A glutamate on an exposed loop, with a leucine beside it and an asparagine close by, sat at the middle of a largely acidic site. The target was a HypC/HybG/HupF family hydrogenase formation chaperone from Vibrio, and the binder was an antibody Fv.

The target sequence: MCIGIPSQVVALGNGTARVRCLDSEREVSLLLMSDNVELGDYLLIQAGGFAVEVWPESDALATLALLTGSDNTENSNESISR

The starting design: VH: QVQLQHSGGGLEQPGGSLRISCAASGFISSSRRMSWVRQAPGKGLQWVSTIRIGSGTTHYADSVRGRFTVSRDTSKNMVYLQMNSLRVEDTALYYCVKYENLDSFWGQGTLVTVSS VL: DIQMTQSPATLSVSPGETVTLSCRASQSDHGEVAWYRHKAGQAPMILVSGADNRPSGAPARFSGSGYGTEFTLTITSLQSEDFAVYYCLQESPVSSTFGQGTKVEVK

A model of the two together, with the target as the first chain:
Amino acid sequence: MCIGIPSQVVALGNGTARVRCLDSEREVSLLLMSDNVELGDYLLIQAGGFAVEVWPESDALATLALLTGSDNTENSNESISR
Amino acid sequence: QVQLQHSGGGLEQPGGSLRISCAASGFISSSRRMSWVRQAPGKGLQWVSTIRIGSGTTHYADSVRGRFTVSRDTSKNMVYLQMNSLRVEDTALYYCVKYENLDSFWGQGTLVTVSS
Amino acid sequence: DIQMTQSPATLSVSPGETVTLSCRASQSDHGEVAWYRHKAGQAPMILVSGADNRPSGAPARFSGSGYGTEFTLTITSLQSEDFAVYYCLQESPVSSTFGQGTKVEVK
Repeated sequence: MCIGIPSQVVALGNGTARVRCLDSEREVSLLLMSDNVELGDYLLIQAGGFAVEVWPESDALATLALLTGSDNTENSNESISR
Repeated sequence: QVQLQHSGGGLEQPGGSLRISCAASGFISSSRRMSWVRQAPGKGLQWVSTIRIGSGTTHYADSVRGRFTVSRDTSKNMVYLQMNSLRVEDTALYYCVKYENLDSFWGQGTLVTVSS
Repeated sequence: DIQMTQSPATLSVSPGETVTLSCRASQSDHGEVAWYRHKAGQAPMILVSGADNRPSGAPARFSGSGYGTEFTLTITSLQSEDFAVYYCLQESPVSSTFGQGTKVEVK
């Protein structure tokens, strides 16, 4: 379950997105979205596998850093690579 | 209708620097990603770089990493490509690309020529 | 780092024909590609996104198919504006890779 975990769009389909949530990927429905969705966006996922909004990107990144405990010596101006 | 206006471009010598820019106008939803794509004479399309507008996160093709810097000015809907340590192989028509859902929108490009 | 290989390099056909262009990815990540038509002197035009979706404004004669590593673009009933170079594109959040292009020319 990825409720409350920022999930990055790695592929777009017709009304769906494949998202990366931590170390796993899943398909989510965009049926409840009011905003456009783009490759690389971070989505807020609700129960039932529905995306409901796009996270502000800096907030998503900050949240992921806290959730993972990760400190890759990341600076705010550097590219993030997986 | 989305319109992408290029500016900058021109002739430089190898080792020189040049900055090109792209402004978005018209009806635009909140796009969160823009890219630079180039085409050298007689060659195909080549991705150069991408910037995430919100975070400022950037990504580069290996051929330009360390020499080119993409940046943005969100107040002006502008994206820039600073090109340093230019090489003859950087000669190309440079397009900026804006994305919305499954669509992409391309400018007409600006020519950068690097020659002695 | 995905490489995209297009075939054929050149295709000679007559107007009104139906053709299929191919694109192979070196890795089976996500499996979705875009297709572009590029006429000299014009900006590239997106025809297919997400392997099989047609963006608004793309003519209905263009259809995409595929997943994994193998992708195709089919053009039914070629029009005069379709004699151009075609590119496939694979994208991830961190990089993008174009194929080398397929030139479609009049026979």

Binder residues carry HC or LC for the heavy or light chain, unprefixed residues belong to the target, and numbering is sequential along each chain. At the start, the HC loops faced that glutamate, Glu38, along with Asn36, Asp41 and Glu57. The LC lay against Val10, and both chains met Leu39. However plausible, the structures and binding effects here were predicted, never measured.

The first variant, HC R32E, N101I and L102W, was predicted to impair binding relative to the parent sequence, meaning the best design so far. It could not be placed reliably on the target. HC Arg32 had paired with Asp41 and HC Asn101 had hydrogen-bonded to Asn36 and Val37, so charge reversal and lost polar groups were plausible costs.

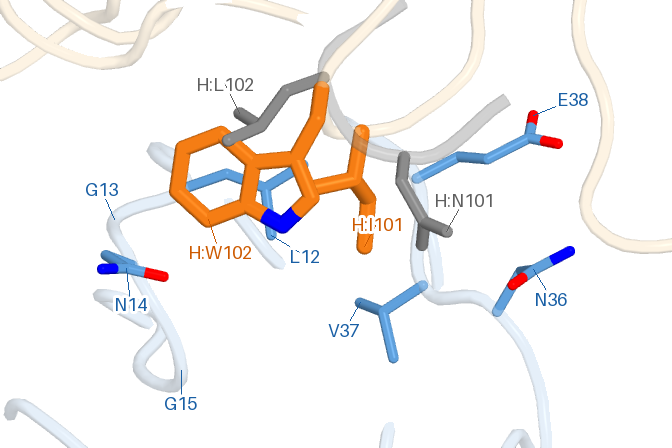
HC N101I and L102W are overlaid on the parent pose near Leu12, Asn36 and Val37, with old side chains gray, new ones orange and target residues blue. Throughout, dashed lines are the polar contacts of just the one model drawn; some don't hold up in repeat predictions, and the text doesn't count them.

HC Y99H with LC S92G was predicted to diminish binding. The original residues had only grazed Glu38 and Leu39, and no dependable structure emerged, so the contacts left this unexplained.

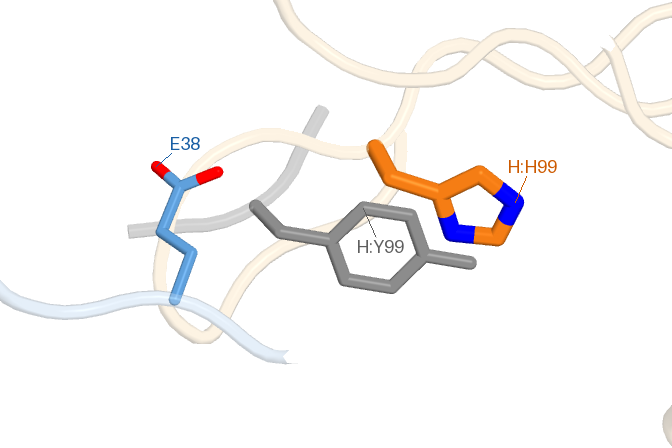
HC Y99H is shown beside Glu38.

Combining HC R32E with LC E32G and S92I was predicted to impair binding. The pose was uncertain. Both LC positions had made only marginal contact, whereas an acid replacing HC Arg32 might have been repelled by Asp41.

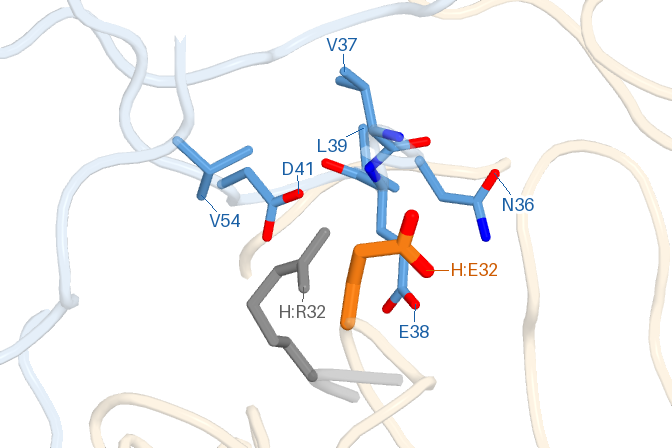
HC R32E is overlaid on the parent pose near Asn36, Glu38 and Asp41.

For HC R52S with N101G, the prediction was diminished binding, with no clear placement. HC Arg52 had formed salt bridges to Asp41 and Glu57, which serine could not reproduce, and glycine removed the HC side chain lying against Asn36. The two effects could not be separated.

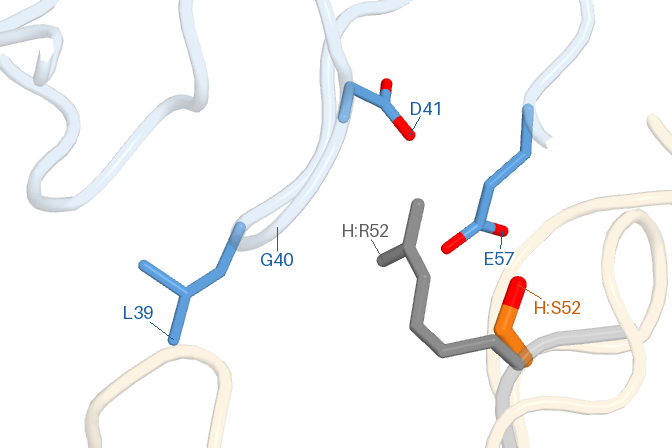
HC R52S is overlaid on the parent pose near Gly40, Asp41 and Glu57.

HC S29G and LC E91L together were predicted to impair binding. Glycine lacked the hydroxyl that HC Ser29 had offered Asn36. Leucine looked chemically suited to Leu39, but without a trustworthy structure its fit remained unknown.

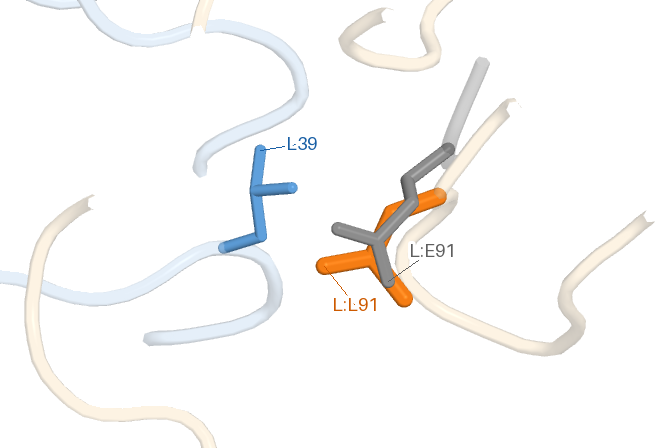
LC E91L is shown beside Leu39.

HC Y99W with LC V94A was predicted to leave binding about the same, and was not kept. The tryptophan skimmed Glu38 as the tyrosine had, and LC position 94 stayed out of steady contact. Some contacts with Asn36 and Val54 disappeared at little apparent cost.

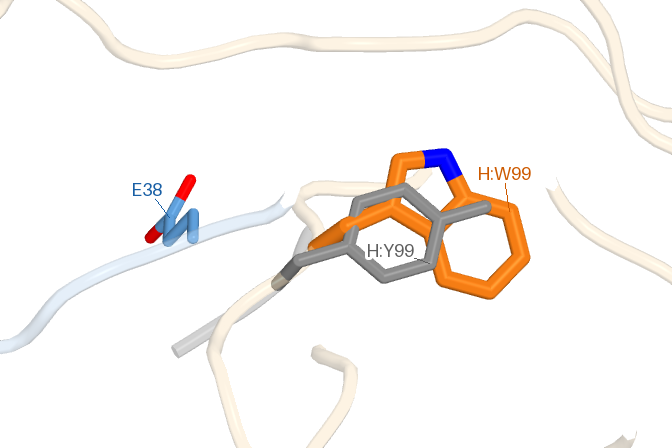
HC Y99W is shown next to Glu38.

Next, HC R52L with T58R was predicted to diminish binding. The complex was poorly defined. Leucine put a hydrocarbon where arginine had met two acids, a likely mismatch, while HC Thr58 had merely brushed Ser79.

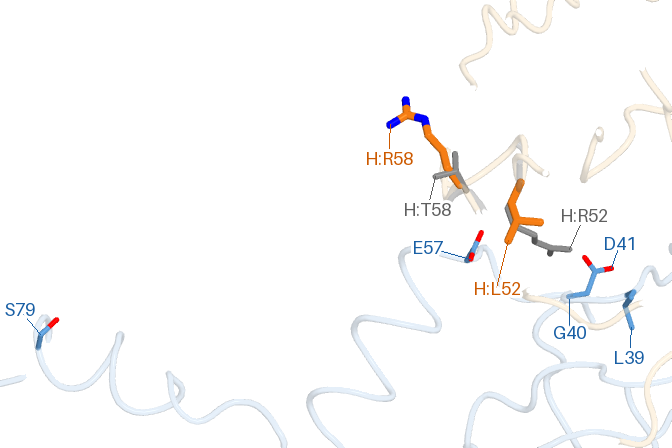
HC R52L and T58R are shown with Asp41, Glu57 and Ser79.

HC R33I and R52W, together with LC E91I, were predicted to impair binding. No convincing pose was found. HC Arg33 had held Glu38 through its backbone and rested on Leu39, and trading two arginines for hydrophobic residues probably suited this acidic surface poorly.

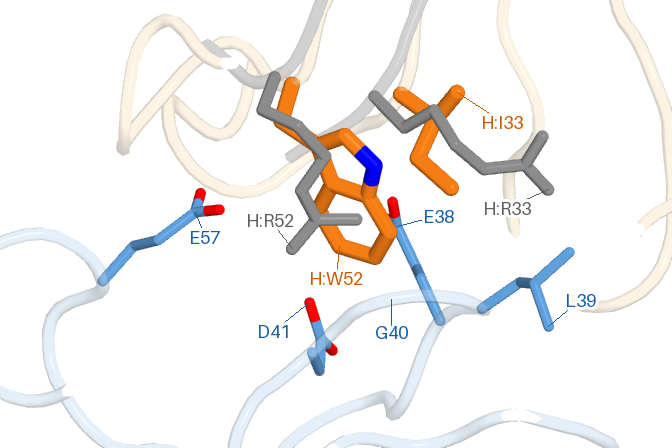
HC R52W and R33I are overlaid on the parent pose near Glu38, Leu39, Asp41 and Glu57.

HC I53R and G56I, together with LC E91A, were predicted to improve binding, and this variant became the parent sequence. HC Ile53 had made no steady contact, but arginine formed salt bridges with Asp35, Glu38 and Asp41 and hydrogen-bonded to the Asn36 backbone. That plausibly outweighed hydrogen bonds lost from HC Ser29 and HC Arg32. HC Ile56 and LC Ala91 touched the target only lightly, though no change was tested alone.

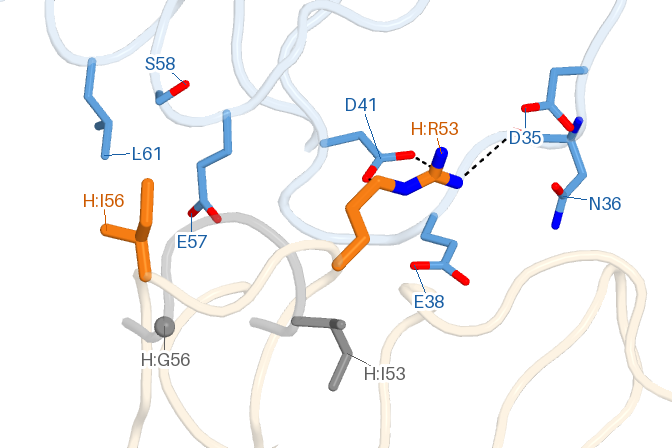
HC I53R and G56I are shown with Asp35, Glu38, Asp41 and Glu57.

LC H30R with A91W was predicted to impair binding severely. LC His30 had lain against Val10 and hydrogen-bonded to Glu25. Arginine there might have been repelled by Arg18 and Arg20, or tryptophan might have crowded Leu39, but the structure was too uncertain to tell.

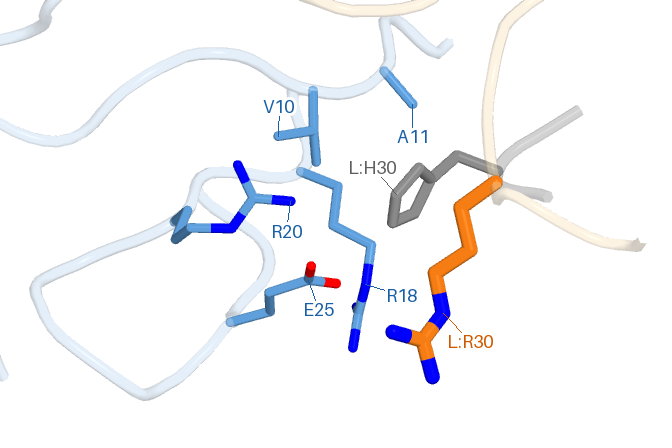
LC H30R is overlaid on the parent pose near Val10, Arg18, Arg20 and Glu25.

HC E100D with LC A91R was predicted to boost binding, and both changes were carried forward. The shorter aspartate hydrogen-bonded to Asn36, which glutamate had scarcely touched. The arginine packed against Leu39, presumably using its long aliphatic stem. HC Arg33 also gained a hydrogen bond to the Leu39 backbone, suggesting a closer fit along the loop.

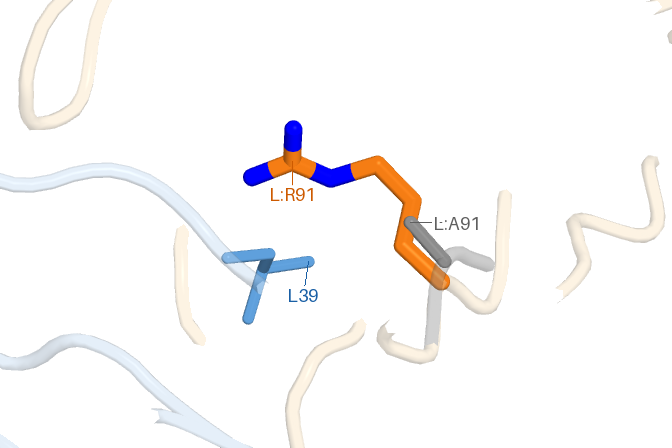
LC A91R is shown beside Leu39.

With LC E32Q and S92G, binding was predicted to diminish sharply. Local contacts did not explain it: glutamine kept the packing against Ala11 and Leu39 and the hydrogen bond to the Leu12 backbone. Farther away, HC Arg32 and HC Arg53 both lost their salt bridges to Glu38, a possible indirect cause.

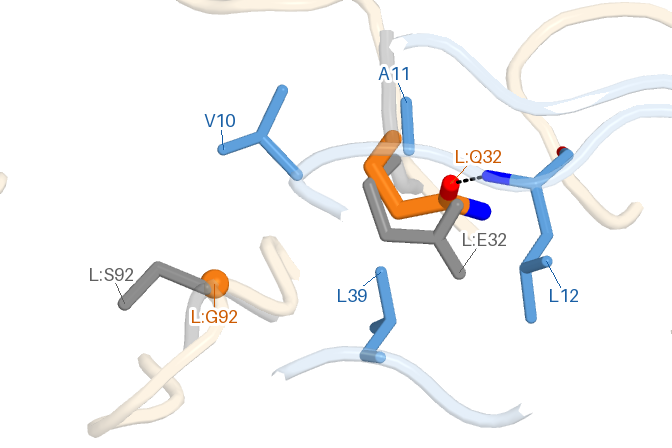
LC E32Q and S92G are shown with Ala11, Leu12 and Leu39.

HC R52S, now paired with HC S104D, was predicted to improve binding, and both entered the parent sequence. Serine replaced the salt bridge to Glu57 with a hydrogen bond, and the backbones of HC Gly54 and HC Ile56 bonded to that acid too. HC Asp104 made no steady contact, though it might have contributed. Serine had earlier appeared in a losing variant, but here HC Asn101 was intact, and HC Arg53 had perhaps made a neighbouring arginine dispensable.

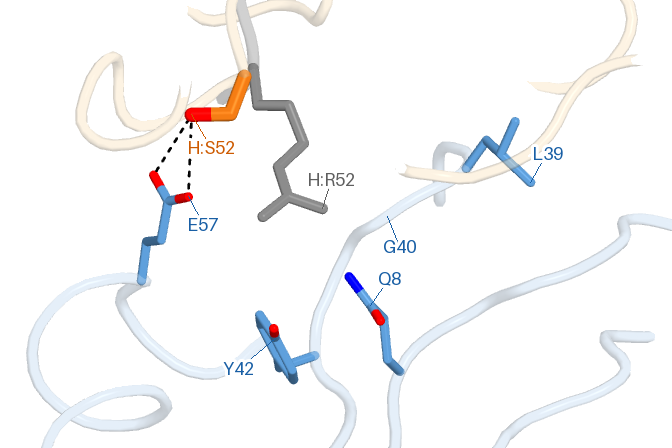
HC R52S is shown with Leu39, Gly40 and Glu57.

The pairing of HC D100Y with LC P93F was predicted to impair binding. Tyrosine kept a hydrogen bond to Asn36 and removed a negative charge near Glu38, but phenylalanine lost the proline's contact with Val10. Hydrogen bonds to the Val37 and Leu39 backbones also went, suggesting that the added bulk disturbed the fit.

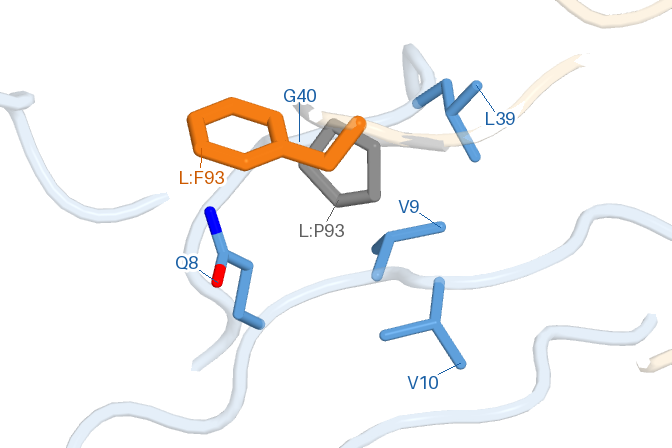
LC P93F is shown with Gln8, Val10 and Gly40.

HC Y99M with LC H30Y was predicted to diminish binding greatly. Methionine remained peripheral to Glu38, while the new tyrosine lost the histidine's hydrogen bond to Glu25 and most of its contact with Val10. The HC arginines also shed contacts along the central loop. The compact histidine may have fitted best, although it was never changed alone.

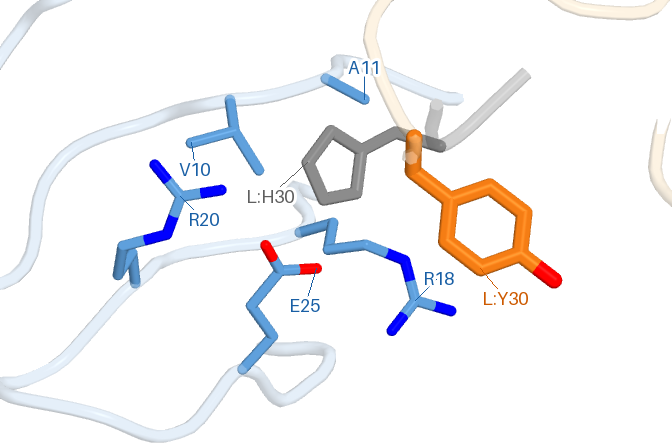
LC H30Y is shown with Val10, Arg18, Arg20 and Glu25.

HC R32H and D100S, with LC R91D, were predicted to impair binding substantially. Histidine kept a hydrogen bond to Glu38 in place of the salt bridge, and serine let go of Asn36. Although the aspartate rested against Leu39, the pose shifted and hydrogen bonds to the loop's backbone were lost.

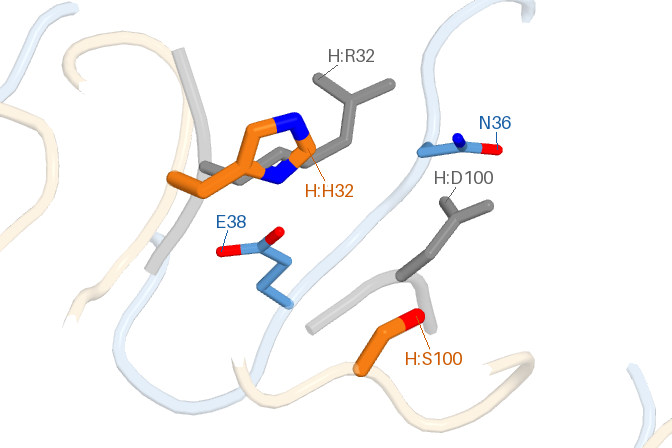
HC R32H and D100S are shown with Asn36 and Glu38.

For HC S52T with LC E32M, predicted binding was essentially unchanged, and the parent sequence stood. Threonine preserved the hydrogen bond to Glu57. Methionine exchanged a hydrogen bond to the Leu12 backbone for packing against that residue, perhaps an even trade.

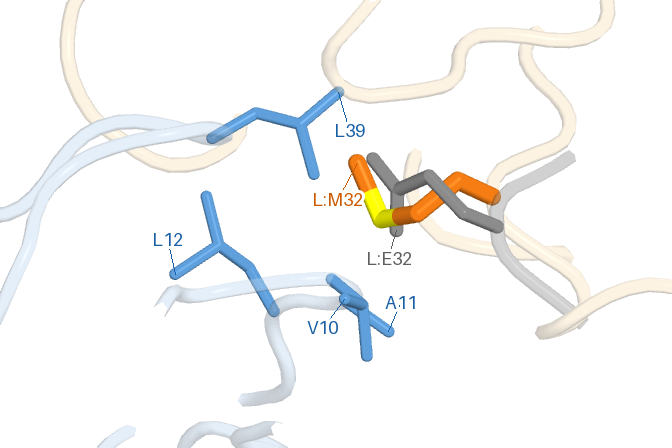
LC E32M is shown with Ala11, Leu12 and Leu39.

The best design overall therefore carried HC R52S, I53R, G56I, E100D and S104D, plus LC E91R. Together these were predicted to improve binding greatly over the start, with a confidently modelled interface.

The final design: VH: QVQLQHSGGGLEQPGGSLRISCAASGFISSSRRMSWVRQAPGKGLQWVSTISRGSITTHYADSVRGRFTVSRDTSKNMVYLQMNSLRVEDTALYYCVKYDNLDDFWGQGTLVTVSS VL: DIQMTQSPATLSVSPGETVTLSCRASQSDHGEVAWYRHKAGQAPMILVSGADNRPSGAPARFSGSGYGTEFTLTITSLQSEDFAVYYCLQRSPVSSTFGQGTKVEVK

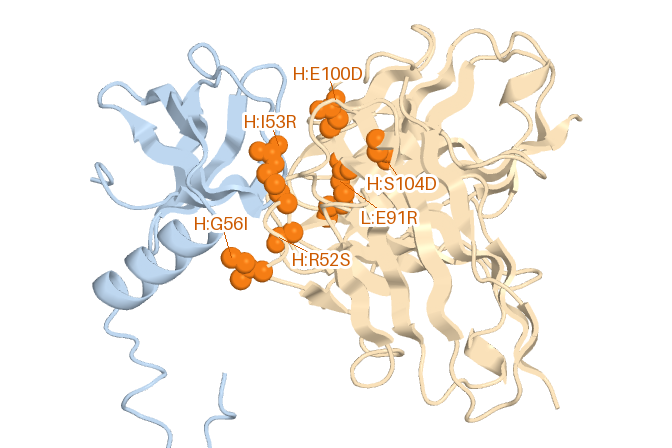
The final complex is shown with the target pale blue, the binder pale orange and side chains that differ from the start as orange spheres.

So what did this target want? The predictions favored positive charge facing Glu38 and Asp41, supplied by HC Arg32 and HC Arg53, with HC Arg33 lying along Leu39. At Glu57, once HC Arg53 was present, they favored a small hydroxyl side chain at HC position 52, supported by backbone hydrogen bonds. Asn36 was best matched by the short polar side chains of HC Asp100 and HC Asn101.

Along the more hydrophobic edge, the favored design kept HC Leu102 on Leu12, LC Pro93 on Val10 and LC His30 between Val10 and Glu25, while LC position 32 accommodated glutamate or methionine. Because changes always came in groups, the cautions remained inferences: avoid acids or hydrophobic residues in place of the central arginines, avoid bulkier replacements for LC His30 and LC Pro93, and check even conservative changes for contacts lost elsewhere, especially at Glu38.